A tryptophan on a loop, with a second one on a short helix close by, is the landmark of this site on chromatin modification-related protein EAF3 from Eurotiomycetidae. Here an 86-residue helical minibinder is altered step by step against it, and each variant is compared with the template, the best design so far. Every structure and outcome is a computer's prediction, with no lab measurement behind it.

The target sequence: MPPQKQMYQKDEVVLCFHHDILYDAKILDSRLESPEDKNSLYEYRVHYKGWKHTWDDWVSQDRLRKYTEENKELASTLRRQAEAAMRSRTKSGKKKQLI

The starting binder: SREYFRRFRREARGDRELARSFVRVLLEHFDVEEMEEAGRPLGRLIRELIRLAEEDVEAFGEKMEFLEIFLSDDQLRSLAEEAENQ

The predicted pose of the binder on its target:
């Protein structure tokens, strides 16, 4: 029986926080954060969909979310908010810089 | 890092070759077609930056600010440094 439960498995499709956005990602690998501490949490190697593999990274468990309908809805909401902020900043930035 | 990217953005507003270099760096790091097909706002932003680097370098420099929504200050500095070393 492993001393610490692994929440995510290799090849599992997940959602992963990068900055403040929740991105579709895939689990590539896992490791204990502290290999000498059997009670340490796992960290995971992730690949973000649409990002080249140069961005693959080891992330702590708290950046990950299961690929559930609820979490996909959250990801959608965060993306919409980012798009709205982009459009607002474009308008505001142009006006601000002209003044 | 924020100050670095801000200075880099100001320089790119007047330097089309620097803008082009930054676009090349973005394309080395992101699959824009895949992002656009998935409806990712970052993919649309990069596509717009590609267009502006050729059509309106001043607007390119202003539009780069929106990358701050998606990338950390350190990540933006790293991309800008890579573009300067092209």
């Amino acid at each position: 029986m492993p001393p610490q439960k692994q929440m995510y498995q290799k090849d599992e499709v997940v959602l992963c926080f990068h900055h403040d956005i929740l991105y579709d990602a895939k689990i590539l690998d896992s490791r204990l954060e502290s290999p000498e501490d059997k009670n340490s949490l796992y960290e995971y190697r992730v690949h973000y969909k649409g990002w080249k593999h140069t961005w693959d990274d080891w992330v702590s468990q708290d950046r990950l979310r299961k690929y559930t309908e609820e979490n996909k809805e959250l990801a959608s909401t965060l993306r919409r908010q980012a798009e709205a902020a982009m459009r607002s900043r474009t308008k505001s930035g142009k006006k601000k810089q002209l003044i | 890092s924020r100050e670095y990217f801000r200075r880099f953005r100001r320089e790119a507003r007047g330097d089309r070759e620097l803008a082009r270099s930054f676009v090349r760096v973005l394309l080395e790091h992101f699959d824009v077609e895949e992002m656009e097909e998935a409806g990712r706002p970052l993919g649309r932003l990069i596509r717009e930056l590609i267009r502006l680097a050729e059509e309106d370098v001043e607007a390119f420099g202003e539009k780069m600010e929106f990358l701050e929504i998606f990338l950390s200050d350190d990540q933006l500095r790293s991309l800008a440094e890579e573009a300067e070393n092209q």

At the outset, the binder's Phe30 and Leu71 lie against the two target tryptophans, Trp51 and Trp55, while the backbone from binder residues 27 to 31 forms hydrogen bonds with the target's Gly50, Lys52 and Trp55. The binder's fifth helix meets a target helix carrying Ala82, Met86 and Arg89.

## Step 1: Ala38

Which way does binding move if Ala38, in the binder's third helix, becomes Gln? It is predicted to improve. Alanine makes no lasting contact with the target, whereas glutamine rests against the target's Lys49. The longer side chain probably just spans the gap. Gln38 joins the template.

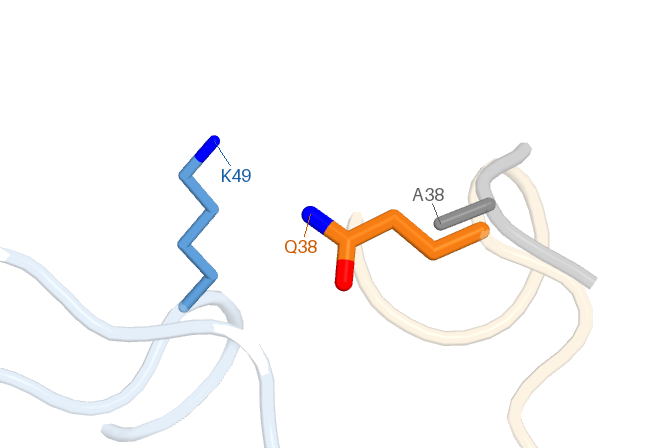
Ala38 to Gln beside the target's Lys49, with the old side chain in gray, the new one in orange and target residues in blue. Only one of the repeated predictions is pictured each time, with dashes for its possible hydrogen bonds; the discussion ignores those that don't recur across predictions.

## Step 2: Asp31

Does Asp31 to Arg make binding tighter or looser? Looser, by prediction. This loop aspartate sits against the target's Gly50, sharing a backbone hydrogen bond with it, and the arginine variant has no reliable placement. Arginine could form the same backbone bond, so the trouble may be its bulk, or its positive charge near the target's Lys49 and Lys52.

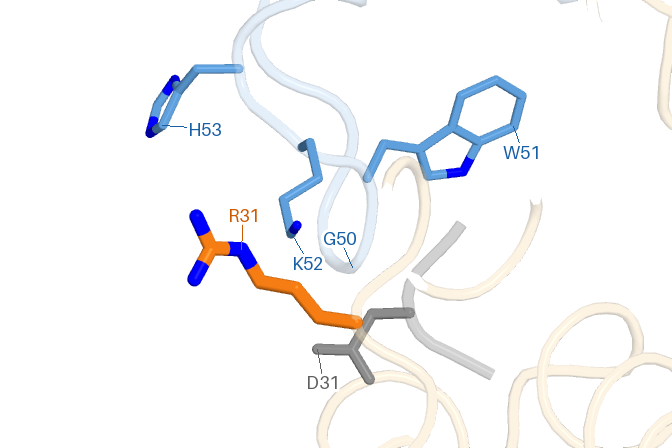
Asp31 to Arg, with the target's Gly50, Trp51, Lys52 and His53.

## Step 3: Ile69 and Leu71

Is the complex more or less stable with Ile69 to Val and Leu71 to Gly? It is computed to be much less stable. In the template, Ile69 on the fifth helix touches the target's Ala82, and Leu71 in the following loop leans on Trp51. The variant finds no convincing position. Both substitutions remove hydrophobic surface, and either could be responsible.

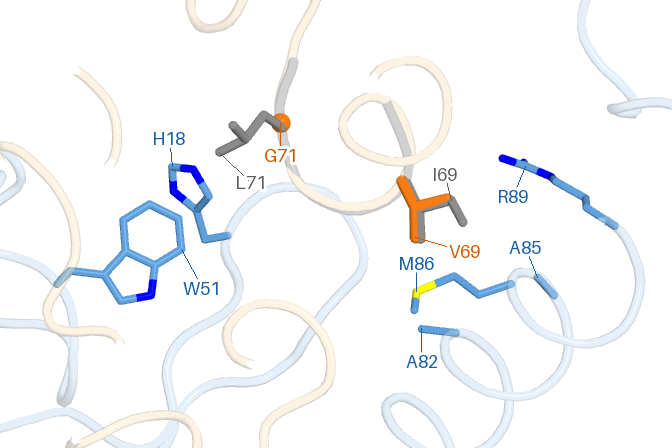
Ile69 to Val and Leu71 to Gly, laid onto the template's pose, near the target's Trp51, Ala82 and Met86.

## Step 4: Leu71

What does Leu71 to Val do on its own? Predicted binding deteriorates sharply, and the binder's position becomes uncertain. Valine is still hydrophobic, but it is shorter and branches next to the backbone. The contact with the target's Trp51 seems to need leucine's reach and shape.

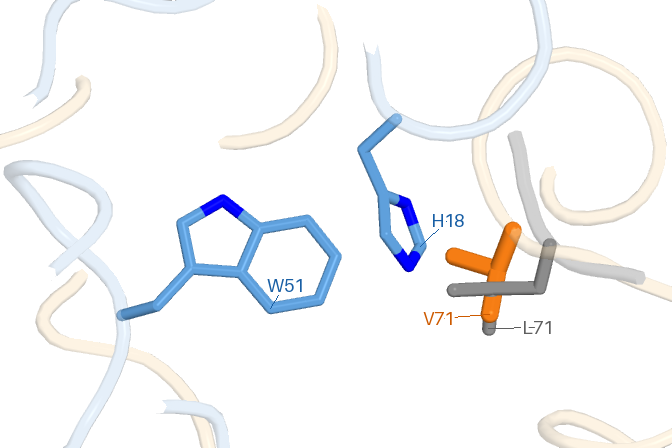
Leu71 to Val, with the target's His18 and Trp51.

## Step 5: Glu68 and Leu71

Tighter or looser when Glu68 to Lys accompanies Leu71 to Val? The modelled binding is far looser, again without a trustworthy arrangement. Glu68, on the fifth helix, only grazes the target's His19 in the template. Valine alone already causes a large loss, so we learn only that the lysine does not make up for it.

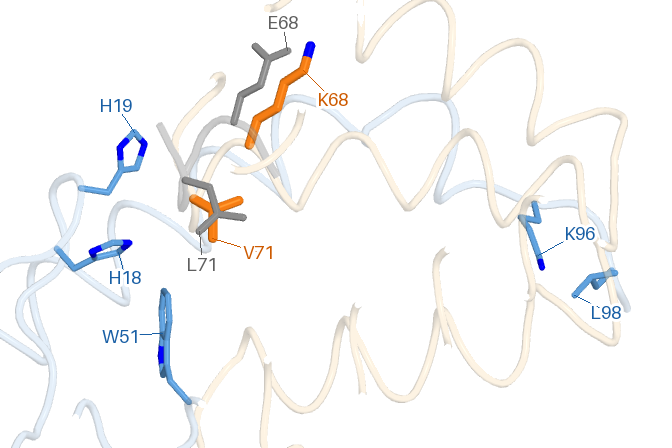
Glu68 to Lys and Leu71 to Val, with target residues including His18, His19 and Trp51.

## Step 6: Arg44 and Phe66

How stable is the complex after Arg44 to Ser and Phe66 to Ala? Less stable, the prediction says. Arg44, on the fourth helix, forms a salt bridge with the target's Glu83, and Phe66, on the fifth, covers Met86 and Arg89. The variant cannot be placed with confidence. The small replacements presumably give up both the charge pairing and the packing, though their shares of the loss are unknown.

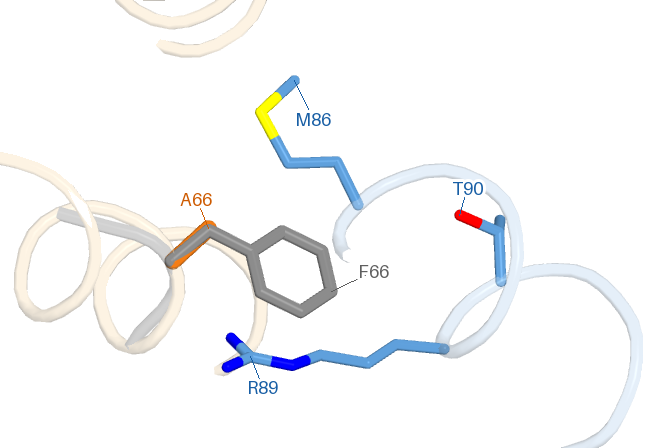
Phe66 to Ala, laid onto the template's pose, facing the target's Met86, Arg89 and Thr90.

## Step 7: Gln75

In which direction does Gln75 to Trp shift binding? The computed shift is steeply downward. From the sixth helix, glutamine forms a hydrogen bond with the target's His18 and nestles against that residue and Trp55. With tryptophan, no dependable binding mode emerges. The large ring probably fits this corner poorly and cannot reproduce the amide's hydrogen bond.

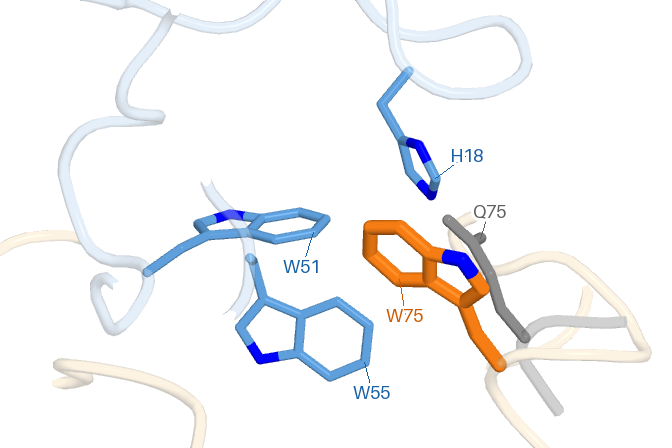
Gln75 to Trp, with the target's His18, Trp51 and Trp55.

## Step 8: Phe66 and Glu68

What is the verdict on Phe66 to Arg with Glu68 to Gln? Looser binding is expected. Arg66 still touches the target's Met86 but loses phenylalanine's contact with Arg89, while Gln68 makes a backbone hydrogen bond to His19, which Glu68 only brushes. Repulsion between the two arginines is a plausible cause, although the substitutions are not tested separately.

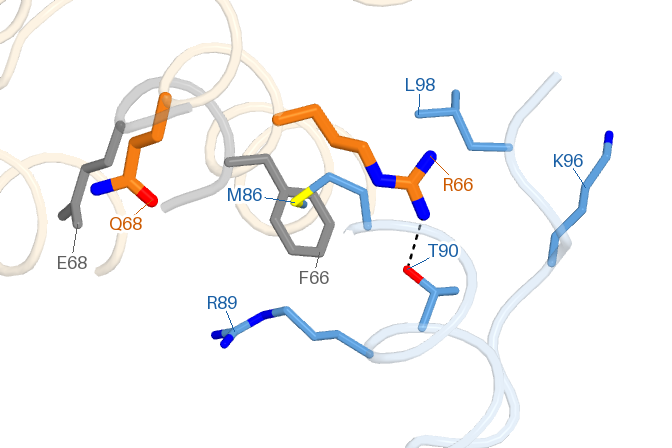
Phe66 to Arg and Glu68 to Gln, with target residues including Met86, Arg89 and Thr90.

## Step 9: Pro41

Would Pro41 to Tyr leave the complex more or less stable? Less stable, as modelled. Both residues lie against the target's Arg79, so the contacts do not explain the drop. Proline may simply suit this spot at the start of the binder's fourth helix.

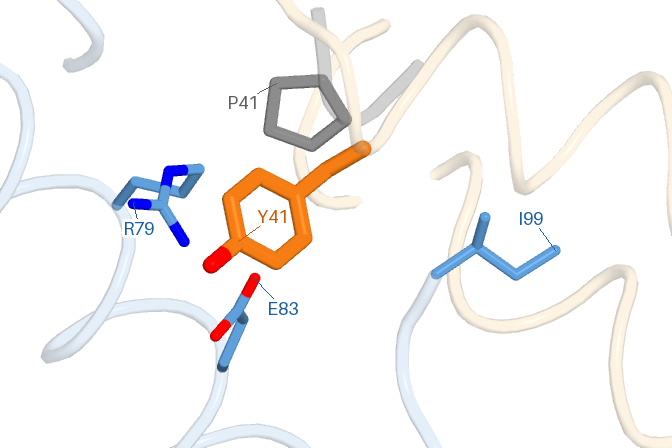
Pro41 to Tyr near the target's Arg79 and Glu83, with the old binder laid onto the new pose.

## Step 10: Glu34 and Asp56

How does binding respond to Glu34 to Arg plus Asp56 to Ser? It falls a long way in the prediction, leaving no clear docking position. Glu34, on the third helix, touches the target's Gly50, while Asp56 sits in a loop with no regular target contact. A positive charge near the target's Lys49 is the natural suspect, but Ser56 could also unsettle the binder's own fold.

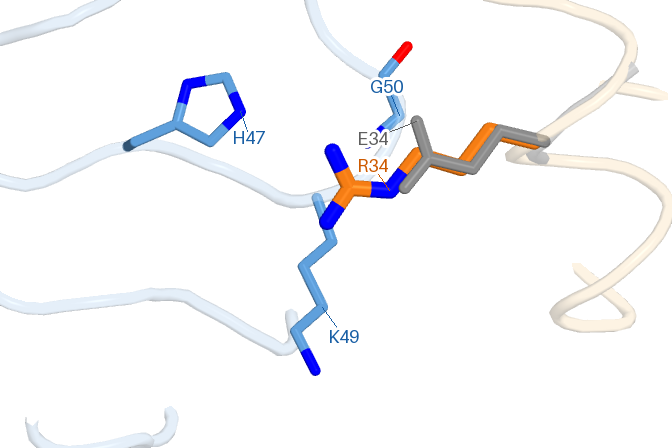
Glu34 to Arg, laid onto the template's pose, beside the target's His47, Lys49 and Gly50.

## Step 11: Gln38 and Leu71

Do Gln38 to Asp and Leu71 to Asn tighten or loosen binding? They are predicted to loosen it greatly. The original residues contact the target's Lys49 and Trp51 respectively, and the variant's placement is unreliable. Asparagine is close to leucine in shape but polar, probably a poor partner for the tryptophan ring. The shorter Asp38 may contribute too.

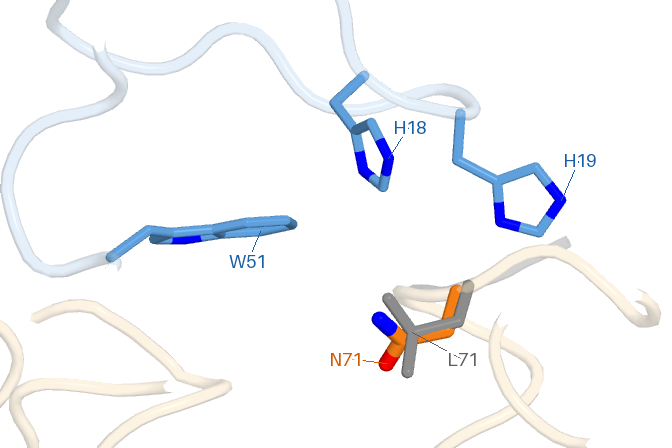
Leu71 to Asn, with the target's His18, His19 and Trp51.

## Step 12: Met35

With Met35 to Leu, does the complex gain or lose stability? It gains, according to the calculation. Methionine on the third helix touches the target's Gly50 and Trp51, while leucine touches only Gly50. Elsewhere, the binder's Leu71 picks up contact with Trp55, and its His29 loses a hydrogen bond to that residue. This trade offers no obvious explanation, though the less flexible leucine may help neighbouring side chains settle. Leu35 is carried forward.

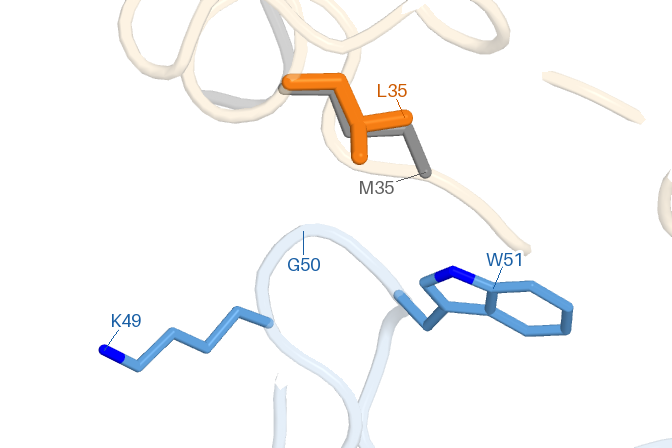
Met35 to Leu by the target's Lys49, Gly50 and Trp51, with the old binder laid onto the new pose.

## Step 13: Phe30 and Gln38

Which way do Phe30 to Glu and Gln38 to Glu take binding? Strongly downward in the prediction, with no settled position on the target. Phe30 lies in a loop against the target's Trp51 and Trp55, and Gln38 against Lys49. Glutamate looks reasonable beside a lysine, so the likelier cost is a charge replacing the aromatic ring, though the pair cannot establish that.

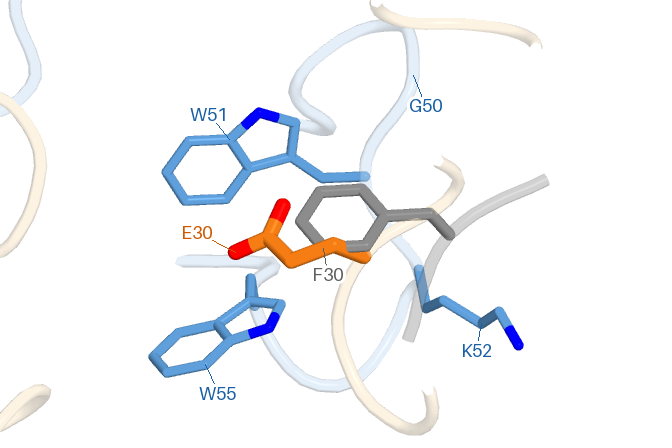
Phe30 to Glu, with the target's Gly50, Trp51, Lys52 and Trp55.

## Step 14: Leu27 and Phe30

Is binding tighter or looser with Leu27 to Glu and Phe30 to Asp? The computed answer is much looser, and the pose is again doubtful. Leu27, on the second helix, bonds to the target's Lys52 through its backbone, which glutamate could also do. Asp30 offers little to pack against Trp51 and Trp55, echoing the previous step, but Glu27 might also disturb the binder's core.

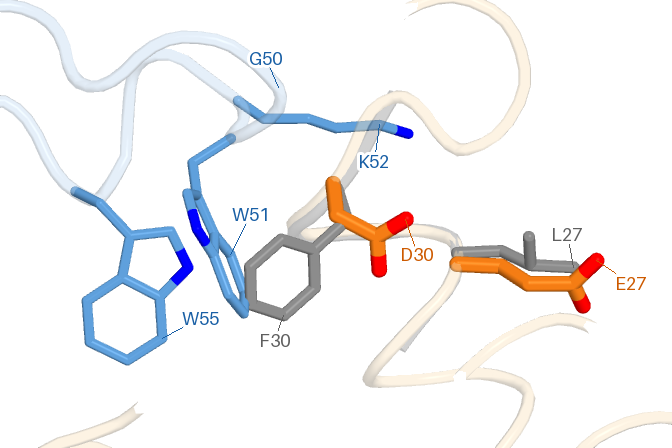
Leu27 to Glu and Phe30 to Asp, with the target's Gly50, Trp51, Lys52 and Trp55.

## Step 15: Arg6 and Arg40

What happens to the complex's stability with Arg6 to Asn and Arg40 to Glu? The complex is predicted to be far more stable. Position 6, on the first helix, has no persistent target contact before or after. In its loop, Arg40 forms a salt bridge with the target's Asp24, whereas Glu40 forms one with Arg79 and lies against both Arg79 and Tyr23.

Other contacts appear too: the binder's Glu34 bonds to the backbone of Gly50, Glu65 rests on Arg89, and Phe70 reaches Ala82. Arg40 sits close to the like-charged Arg79 in the starting design, so the charge reversal may turn repulsion into attraction, although a role for Asn6 cannot be excluded. Both substitutions enter the template.

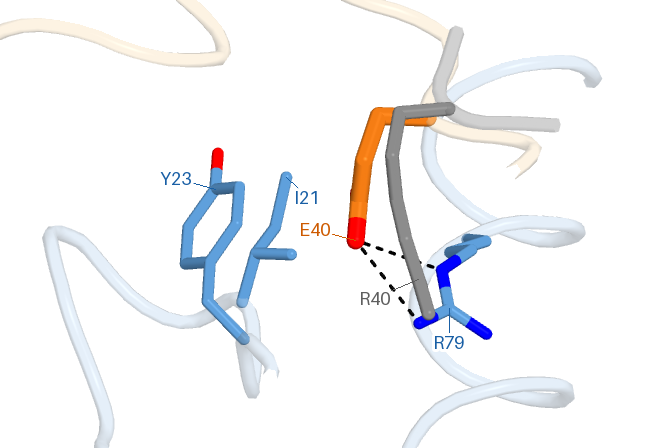
Arg40 to Glu by the target's Ile21, Tyr23 and Arg79, with the old binder laid onto the new pose.

## Step 16: Phe66 and Gln75

Does binding rise or fall with Phe66 to Gln and Gln75 to Phe? Modelled binding falls heavily. Phe66 covers the target's Met86, Arg89 and Thr90, while Gln66 keeps Met86, bonds to its backbone and to Thr90, and lets go of Arg89. Phe75 touches His18, Trp51 and Trp55 but gives up glutamine's hydrogen bond to His18.

Around them, the binder's His29 trades packing on Thr54 for a hydrogen bond to Trp55, Ile69 replaces Glu65 against Arg89, Phe70's backbone bonds to Tyr23, and Phe30 loses Trp55. The new contacts apparently fail to compensate for the old ones, and neither substitution can be singled out.

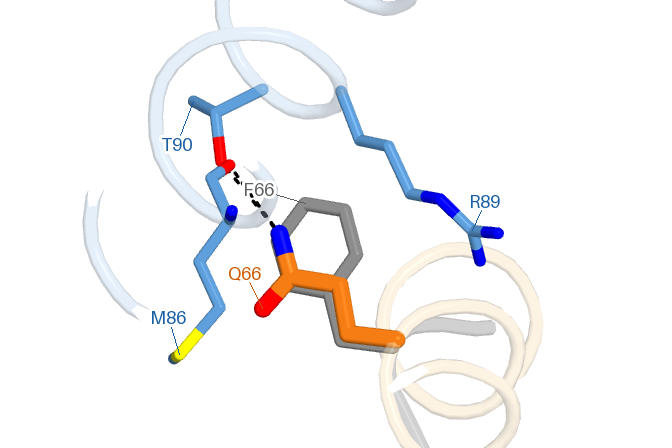
Phe66 to Gln, with the target's Met86, Arg89 and Thr90.

## Step 17: Phe30

Tighter or looser for Phe30 to Leu? The prediction is looser. Leucine keeps the contact with the target's Trp51 but not with Trp55, and the binder's His29 slips off Thr54. A hydrophobic side chain seems to do part of the job here, while spanning both tryptophans appears to take the broader ring.

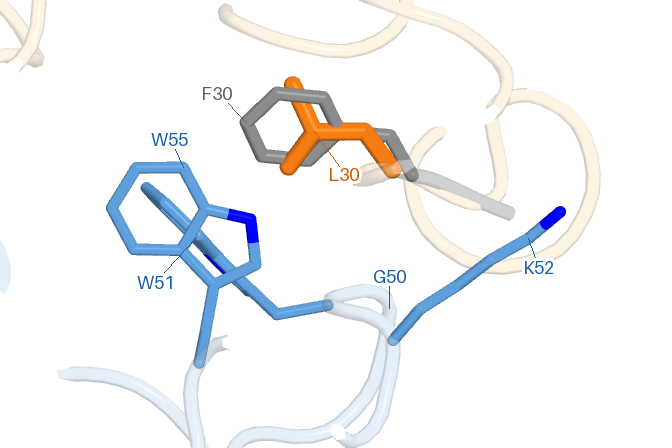
Phe30 to Leu, with the target's Gly50, Trp51, Lys52 and Trp55.

## What the target wants

The best design comes from step 15 and carries Arg6 to Asn, Met35 to Leu, Ala38 to Gln and Arg40 to Glu. It has a confidently modelled interface and is predicted to bind far better than the starting binder.

Its sequence: SREYFNRFRREARGDRELARSFVRVLLEHFDVEELEEQGEPLGRLIRELIRLAEEDVEAFGEKMEFLEIFLSDDQLRSLAEEAENQ

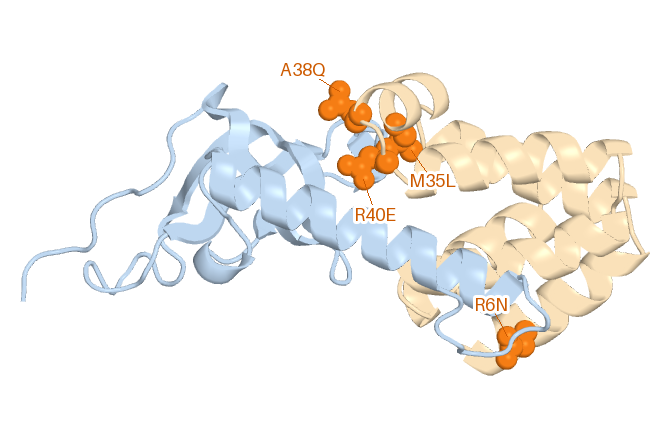
The final complex, with the target in pale blue, the binder in pale orange and the side chains that differ from the start as orange spheres.

The predictions favor well-fitted hydrophobic side chains against the target's Trp51 and Trp55: phenylalanine at binder position 30 and leucine at 71. Every variant that shrinks either one or makes it polar fares worse. Nearby, they favor Gln75 bonded to the target's His18 over an aromatic ring. Along the target's Lys49 to Lys52 loop, they favor intact backbone hydrogen bonds, Asp31, Leu35 and Gln38, and they argue against arginine at 31 and possibly 34.

On the target's long helix, the preferred design sets Phe66, Ile69 and Phe70 against the patch around Ala82 and Met86, and keeps Pro41 beside Arg79. Opposite charges line that patch, with the binder's Glu40, Arg44 and Glu65 meeting the target's Arg79, Glu83 and Arg89. The evidence here comes mostly from paired substitutions, but it leans toward keeping the ring at 66 and avoiding positive charge opposite the target's arginines.